# Fitting an antibody to a Bacillaceae glutaredoxin

The target, a glutaredoxin family protein from Bacillaceae: MKKTLTLYGHDGCSFCVKAKGWLKENSIHYTMKDTTDEKNHQEFRQYNSPGVPLLVIKEQETQKEETIIGFTPERYTKALK

The starting antibody Fv: VH: QVQLVQSGAEVKKPGSSVKVSCKASGGSISKFAVSWVRQAPGQGLEWMGWIFPKFNMANYAQKFQGRVIITADESSNTAYMELNSLKSEDTAVYYCAKNRPPEEIDGMMWFGTILDIWGQGTMVTVSS VL: DIVLTQTPLSLPVSLGDQASISCRSSQSLLGSLGIYPVHWYLQKPGQSPKLLIYKTSNRDSGVPDRFSGSGSGTDFTLKISRVEAEDLGVYFCSQQSSPESLTFGAGTKLELK

Backbone model:
Amino acid sequence: MKKTLTLYGHDGCSFCVKAKGWLKENSIHYTMKDTTDEKNHQEFRQYNSPGVPLLVIKEQETQKEETIIGFTPERYTKALK
Amino acid sequence: QVQLVQSGAEVKKPGSSVKVSCKASGGSISKFAVSWVRQAPGQGLEWMGWIFPKFNMANYAQKFQGRVIITADESSNTAYMELNSLKSEDTAVYYCAKNRPPEEIDGMMWFGTILDIWGQGTMVTVSS
Amino acid sequence: DIVLTQTPLSLPVSLGDQASISCRSSQSLLGSLGIYPVHWYLQKPGQSPKLLIYKTSNRDSGVPDRFSGSGSGTDFTLKISRVEAEDLGVYFCSQQSSPESLTFGAGTKLELK
């Protein structure tokens, strides 16, 4: 099953920076969407997230989405490995 | 401790505009977002929007989009709310309020819409 | 936008009563480990609102432990274990689902019978 990952956040958020670093260290492909950009912000709003980062995992065939709010290595490992 | 002091009461005619000021002391306005909330007489609270000067970002509630302009002047440590095309139903007390600084907890930077310090309010009366 | 419905709109009590105020959101709010972006404010007569409870259950500094907040998803509750005269006023819940979407409930007036 092919999945696409989108990470919403910005560099003023320490957990956003940590999430980016973890994904890079684990060679996991993702799209970064900086929430200070207006277009990305409008996309981000639809998820009703209480903060950043937000990881959206979209399964290509079904278009089903799973959201992971906040970053911990344990959370991302469980969701992605 | 941060304190917010607002400009004085205003009486306005329909069709005019009002600009309410909110001066911070005990902290820099560049370090927190400022929300504007209004309360019509005998009514509840209605959020209008906020400004986060550090990111040069302002957001508005849809009801006020196109009529409200929220700005900040970091050199005077003051936020402003301007409401245009006033109508009698805009008669209300207008509050500025400090968003609590974003907390980084549980793997997340939480949005700072916890309104922990409020100004004293500014009565705006719109009448002919 | 997310609508918050508070019940009751008026809550008459005697001093010493337990009080419970409900805040229901029109959509399930996203949260983690019992932490949701739901906050409670008290506005006493003639005063600005003051923060009481933030992120569902956290009491702000100086708020007595007779106040407690709870909830998840769509349903949030503020409880006062023993009402005192200083607790009278209008209680508002609020939520933030995004940086530009902050809404309040209509308020619950806690008043003496």
């Amino acid at each position: 099953m092919k999945k696409t990952l989108t990470l919403y956040g910005h560099d003023g958020c320490s957990f956003c920076v940590k999430a980016k670093g973890w994904l890079k260290e684990n060679s996991i492909h993702y799209t970064m969407k900086d929430t200070t950009d207006e277009k990305n912000h409008q996309e981000f709003r639809q998820y009703n997230s209480p903060g950043v980062p937000l990881l959206v995992i979209k399964e290509q065939e079904t278009q089903k989405e799973e959201t992971i709010i906040g970053f911990t290595p344990e959370r991302y490992t469980k969701a992605l490995k | 401790q941060v304190q917010l002091v607002q400009s004085g009461a205003e009486v306005k005619k329909p069709g005019s505009s009002v600009k309410v000021s909110c001066k911070a002391s005990g902290g820099s306005i560049s370090k927190f977002a400022v929300s504007w909330v209004r309360q019509a007489p005998g009514q509840g609270l209605e959020w209008m929007g906020w400004i986060f000067p550090k990111f040069n970002m302002a957001n508005y509630a849809q009801k006020f989009q196109g009529r409200v302009i929220i700005t900040a002047d970091e050199s005077s440590n003051t936020a402003y709310m301007e409401l245009n095309s006033l109508k009698s139903e805009d008669t209300a007390v207008y509050y500025c309020a400090k968003n609590r600084p974003p907390e980084e907890i549980d793997g997340m930077m939480w949005f700072g819409t916890i309104l922990d310090i409020w100004g004293q309010g500014t009565m705006v009366t719109v009448s002919s | 936008d997310i609508v918050l419905t508070q019940t009751p709109l008026s809550l008459p009590v005697s001093l010493g009563d337990q009080a419970s105020i409900s805040c229901r959101s029109s959509q399930s709010l996203l949260g983690s480990l019992g932490i949701y972006p739901v906050h409670w404010y008290l506005q006493k007569p003639g005063q600005s609102p003051k923060l009481l409870i933030y992120k569902t259950s956290n009491r702000d500094s100086g708020v007595p432990d007779r106040f407690s907040g709870s909830g998840s998803g769509t349903d949030f509750t503020l409880k006062i274990s023993r009402v005192e005269a200083e607790d009278l006023g209008v209680y508002f819940c609020s939520q933030q689902s995004s940086p530009e979407s902050l809404t309040f409930g209509a308020g619950t007036k806690l008043e003496l019978k």

Residues are numbered sequentially along each chain, not by an antibody numbering scheme. Every structure and binding outcome here is a prediction, with no measured affinity behind it.

## The site

The heavy chain's CDR-H3 lies across the target's Cys13–Phe15 and Pro50–Val52 stretches. Heavy-chain Gly107, Met109 and Phe111 form backbone-to-backbone hydrogen bonds with target Phe71, Val52 and Pro50, respectively, and heavy-chain Asp106 makes a salt bridge with target Arg75. The light chain reaches target His41, Arg45, Asn48, Pro50 and Ile69.

The starting antibody is our first working design, and each new design is built from, and compared with, the best so far.

## CDR-H3 and its neighbors

Heavy-chain F55T/G107E with light-chain E100N is predicted to weaken binding. No reliable pose emerges, so the new contacts are unknown. Originally, Phe55 grazes target His10, Gly107 bonds to the target's Phe71 backbone, and Glu100 pairs with target Arg45 and His41. Adding a side chain where glycine sits so close may cause crowding, though the three effects cannot be separated.

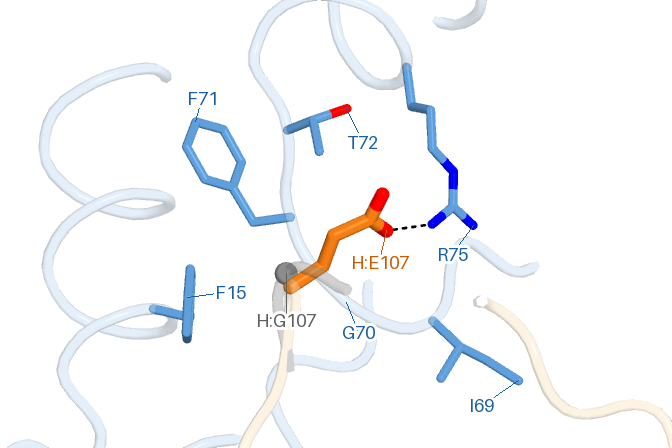
Heavy-chain G107E near target Phe15, Phe71 and Arg75, with the old side chain gray, the new one orange and target residues blue. Only one of the repeated predictions is pictured each time, with dashes for its possible hydrogen bonds; only those that persist from model to model count as bonds in the text.

Heavy-chain E104D/M108Y with light-chain L30I is predicted to weaken binding sharply. Again the model cannot place the antibody with confidence. Glu104 normally hydrogen-bonds to target Ser14 and rests on Phe15, while Met108 and Leu30 both cover target Pro50 and Ile69. Aspartate may be too short for the first job, and tyrosine too rigid to replace methionine.

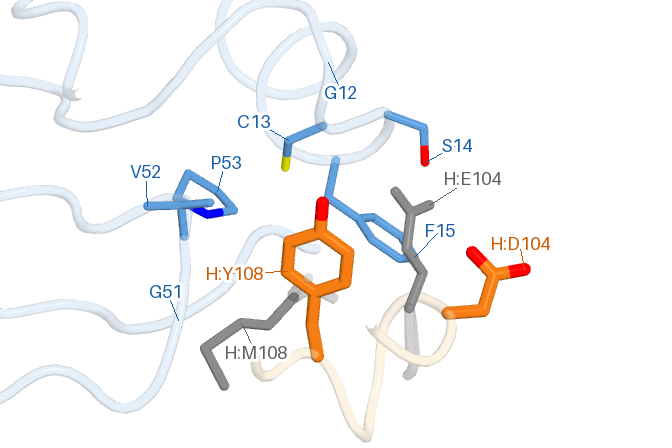
Heavy-chain M108Y and E104D, laid onto the earlier pose, near target Ser14, Phe15, Gly51 and Val52.

Combining heavy-chain G107Y with light-chain S97D/S98D also brings a large predicted loss of binding. The two serines had met target Asn48 and, faintly, Arg45. The pose is now uncertain, but a bulky ring at 107 could plausibly obstruct the backbone's approach to target Phe71.

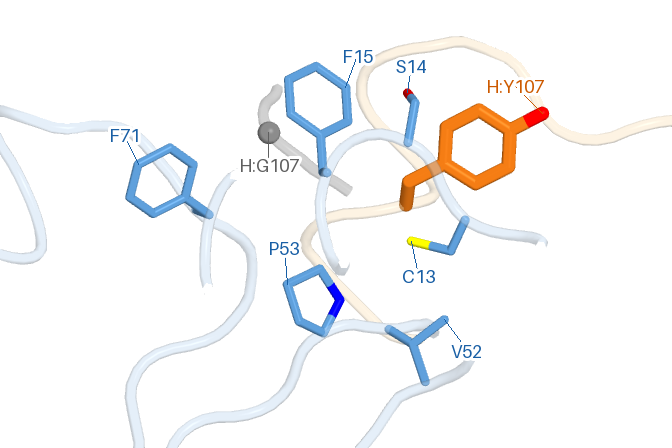
Heavy-chain G107Y, laid onto the earlier pose, near target Phe15, Pro53 and Phe71.

Heavy-chain E104Q with light-chain S32W leaves predicted binding about the same. Gln104 keeps a hydrogen bond to target Ser14 and the contact with Phe15, losing the bond to Ser14's backbone. Glutamine matches glutamate in length, which suggests that reach and polarity matter more here than charge. Trp32 settles against target Ile69, which serine only brushed, with no net gain.

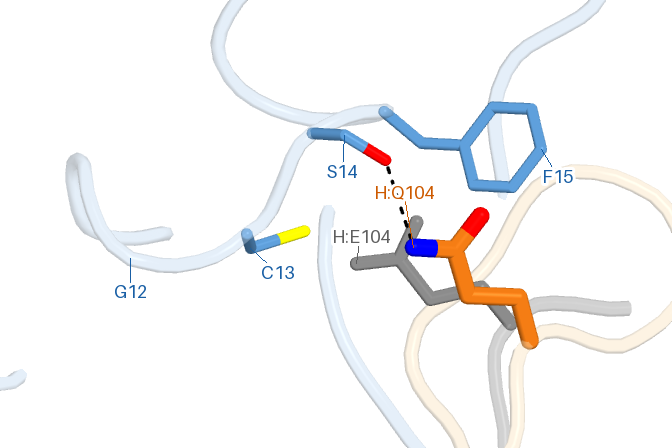
Heavy-chain E104Q beside target Cys13, Ser14 and Phe15.

Predicted binding also holds level with heavy-chain W110M and light-chain L30R/P99T. Met110 covers target Pro50 as tryptophan did. Arg30 leaves Pro50 but keeps Ile69, meets Asn48, and hydrogen-bonds to target Thr67 and the Tyr47 backbone. Those gains may be offset as Thr99 loosens its hold on target His41 and heavy-chain Phe111 loses target Val52.

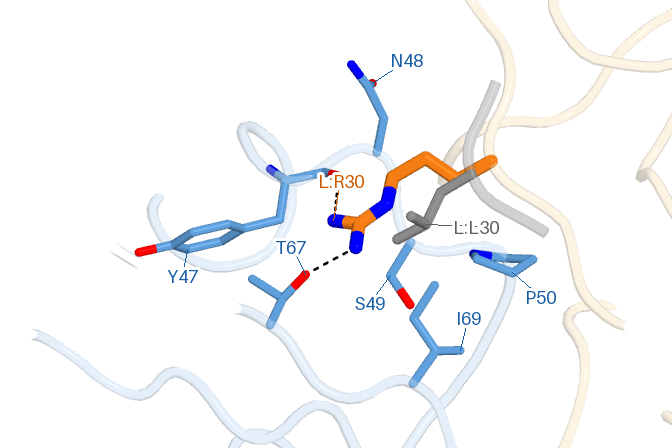
Light-chain L30R among target Tyr47, Asn48, Thr67 and Ile69.

Heavy-chain F55L/E104P is predicted to weaken binding. The complex has no dependable pose. Leucine replaces a ring that only skims target His10, while proline cannot supply glutamate's side-chain hydrogen bond to target Ser14 and may distort the loop. The starting antibody remains the working design.

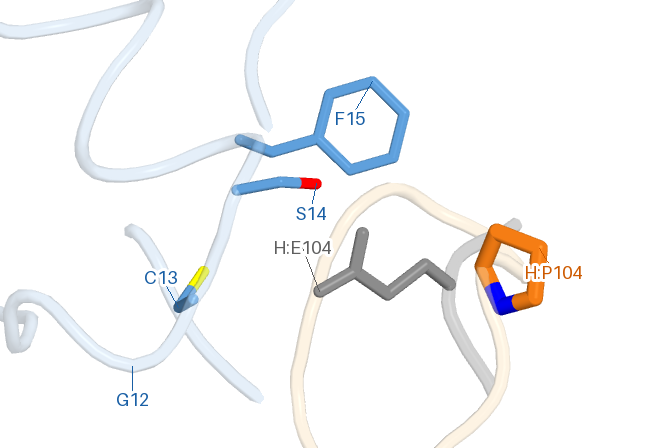
Heavy-chain E104P, laid onto the earlier pose, beside target Ser14 and Phe15.

## The light chain at target Ile69

Light-chain G31L/S32E/S97Q is predicted to strengthen binding, and becomes the working design. Glu32 lies against target Ile69, presumably through its methylene groups, where serine barely reached. Leu31 and Gln97 make no steady contact, giving up a faint touch on target Ile69 and packing on Asn48. In the heavy chain, Met109 gains target His10 and Met108 loses Ile69. The contacts do not clearly explain the gain, especially as Trp32 also reached Ile69.

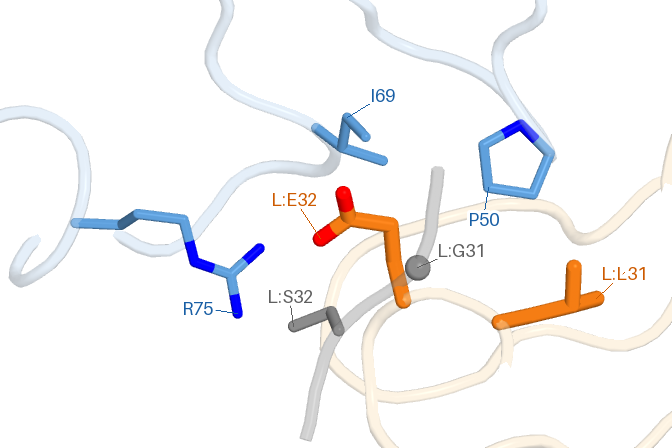
Light-chain S32E and G31L near target Pro50, Ile69 and Arg75.

## CDR-H2 and CDR-H3

Heavy-chain F55T/M57T/G107M is predicted to weaken binding severely. In the working design, Phe55 rests on target His10 and Gly12, and Met57 on target His41. The variant has no trustworthy pose. Threonines offer less hydrophobic surface, and methionine puts bulk where Gly107 meets target Phe71.

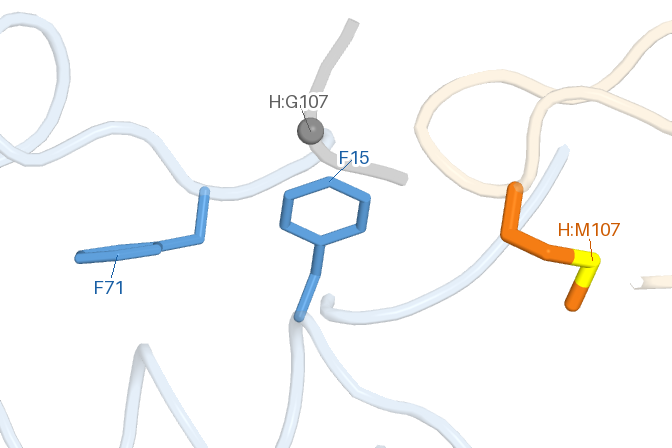
Heavy-chain G107M, laid onto the earlier pose, near target Phe15 and Phe71.

With heavy-chain E104F/M108Q, predicted binding falls steeply. The model again fails to settle on a pose. Phenylalanine cannot form Glu104's hydrogen bond to target Ser14, and glutamine puts a polar amide where Met108 covered target Pro50. Either mismatch could be responsible.

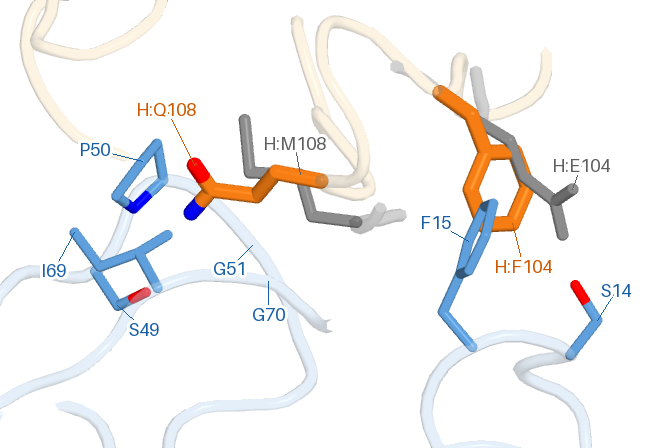
Heavy-chain M108Q and E104F, laid onto the earlier pose, near target Ser14, Phe15, Pro50 and Ile69.

Heavy-chain F55H/A58H/G107V is likewise predicted to weaken binding greatly. The histidines replace Phe55, on target His10 and Gly12, and Ala58, just within reach of target His41. Without a reliable pose the cause is open, but even valine may be too large for the glycine's place beside target Phe71.

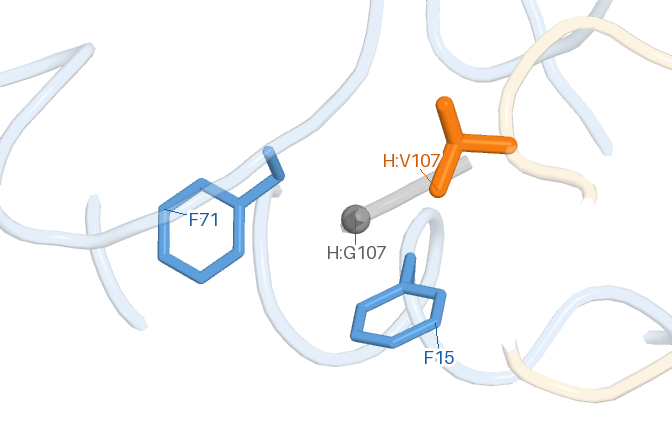
Heavy-chain G107V, laid onto the earlier pose, near target Phe15 and Phe71.

## Around target Arg45

Heavy-chain N59Q with light-chain P99D/E100G is predicted to strengthen binding, and all three mutations are carried forward. The salt bridge to target Arg45 moves from Glu100 to Asp99, whose proline predecessor only grazed target Ser49. Gly100 has no steady contact, and Gln59, like the asparagine before it, only brushes Arg45. In the heavy chain, Met108 regains target Ile69, while Met109 loses its packing on Val52 and Phe111 its packing on Phe44 and Pro50. The relocated acid may suit the arginine better, though no design tests it alone.

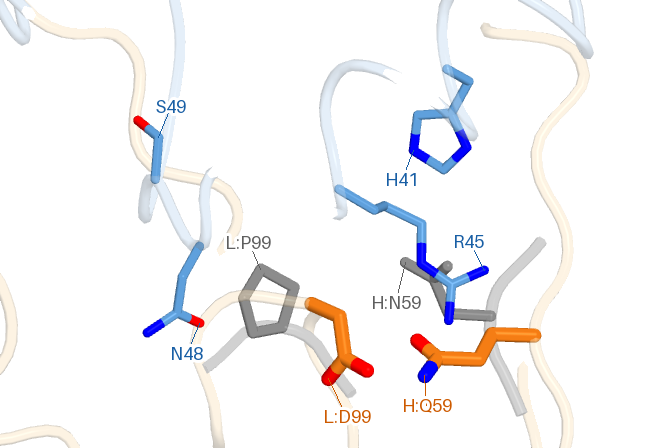
Heavy-chain N59Q and light-chain P99D near target His41, Arg45, Asn48 and Ser49.

## From target His10 to Pro50

Heavy-chain F55Y/E104P/G107E is predicted to weaken binding drastically. No confident pose is found. Tyrosine keeps a ring at the position facing target His10, so suspicion falls more on the other two mutations, which remove the side chain that bonds to target Ser14 and add bulk beside Phe71.

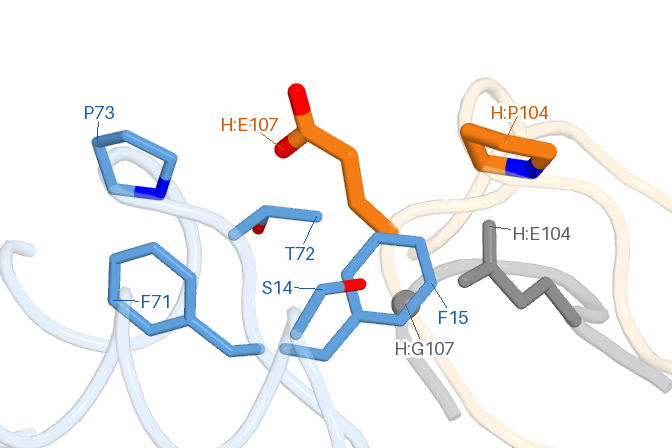
Heavy-chain G107E and E104P near target Ser14, Phe15 and Phe71.

For heavy-chain F55T with light-chain E32D/S98Y, the prediction is weaker binding. Thr55 meets target Thr36 instead of His10, and the shorter Asp32 keeps target Ile69 but loses Pro50. Tyr98 spreads over target Asn48, Ser49 and Pro50, yet drops serine's hydrogen bond to the Asn48 backbone. Heavy-chain Met108 also loses target Gly51 and Ile69, while Phe111 regains Phe44. The added packing apparently does not cover these losses.

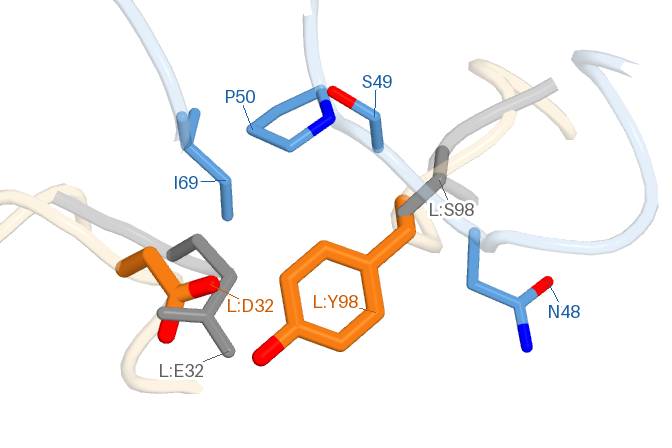
Light-chain S98Y and E32D near target Asn48, Ser49, Pro50 and Ile69.

Heavy-chain M57Y/M109D with light-chain L33K is predicted to weaken binding by a wide margin. Yet the contacts change little. Tyr57 still rests on target His41, and Asp109 keeps both target Cys13 and the backbone bond to Val52. Lys33 loses a faint touch on target Ile69, light-chain Glu32 loses Ile69 too, and heavy-chain Phe111 gains target Phe44. One likely cost is stripping water from a charged aspartate to seat it where methionine lay.

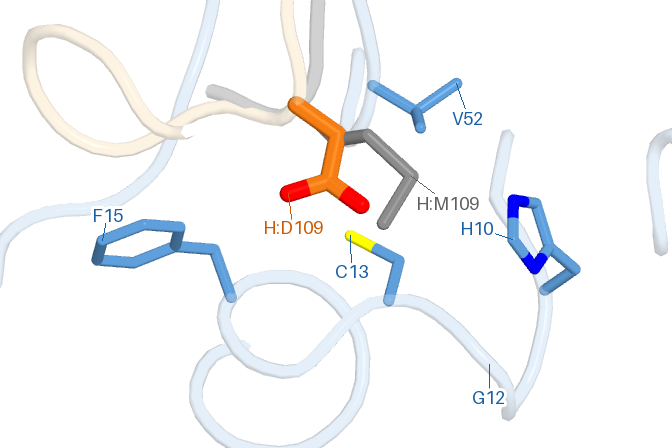
Heavy-chain M109D among target His10, Cys13, Phe15 and Val52.

Heavy-chain L115F with light-chain S98N is predicted to strengthen binding, and both mutations are kept. Asn98 preserves serine's hydrogen bond to the target's Asn48 backbone and extends its packing to Ser49 and Pro50, covering the same residues as tyrosine without sacrificing the bond. Heavy-chain Ala58 gains a backbone hydrogen bond to target Arg45, and Met109 again packs against target Val52. Neither leucine nor phenylalanine at 115 steadily touches the target, so any contribution there is probably indirect.

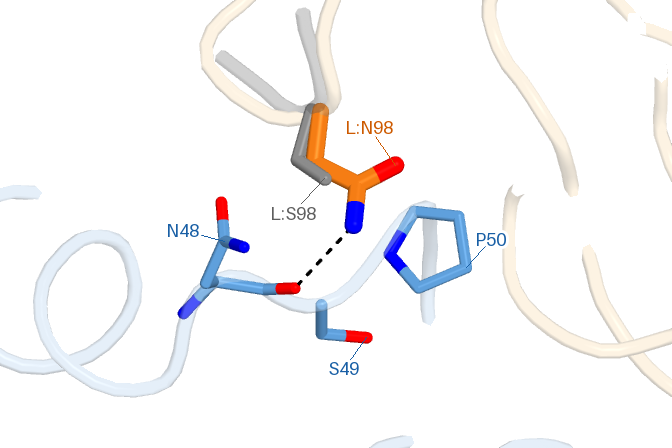
Light-chain S98N beside target Asn48, Ser49 and Pro50.

## The whole interface

This last design is the best overall, with a confidently modelled interface and far stronger predicted binding than the start. It carries heavy-chain N59Q/L115F and light-chain G31L/S32E/S97Q/S98N/P99D/E100G.

Its sequence: VH: QVQLVQSGAEVKKPGSSVKVSCKASGGSISKFAVSWVRQAPGQGLEWMGWIFPKFNMAQYAQKFQGRVIITADESSNTAYMELNSLKSEDTAVYYCAKNRPPEEIDGMMWFGTIFDIWGQGTMVTVSS VL: DIVLTQTPLSLPVSLGDQASISCRSSQSLLLELGIYPVHWYLQKPGQSPKLLIYKTSNRDSGVPDRFSGSGSGTDFTLKISRVEAEDLGVYFCSQQQNDGSLTFGAGTKLELK

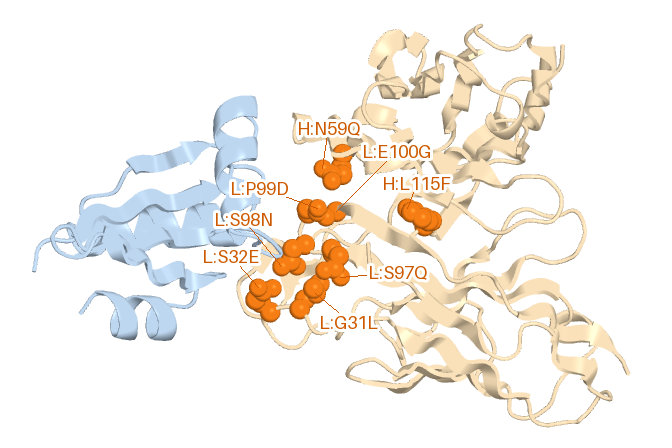
The final complex, with the target pale blue, the antibody pale orange and side chains that differ from the start as orange spheres.

## What this target wants

The predictions favor keeping the tip of CDR-H3 intact. That means a long polar side chain at heavy-chain 104 for target Ser14 and Phe15, Asp106 for target Arg75, and glycine at 107 against target Phe71. They favor flexible, hydrophobic methionines at 108 and 109, over target Pro50, Gly51, Ile69, Cys13 and Val52. Heavy-chain 110 appears to accept either tryptophan or methionine on Pro50.

Around that core, they favor heavy-chain Phe55 on target His10 and Met57 on His41, light-chain Glu32 across target Pro50 and Ile69, and a compact hydrogen-bonding residue such as asparagine at light-chain 98. Target Arg45 suits polar partners: in the final model these are heavy-chain Gln59 and the Ala58 backbone, while the salt bridge from light-chain Asp99 no longer appears.

The predictions argue against any side chain at heavy-chain 107, a short, rigid or aromatic residue at 104, tyrosine or glutamine at 108, and an acid at 109. Because the mutations always came in groups, these are patterns across designs rather than isolated effects.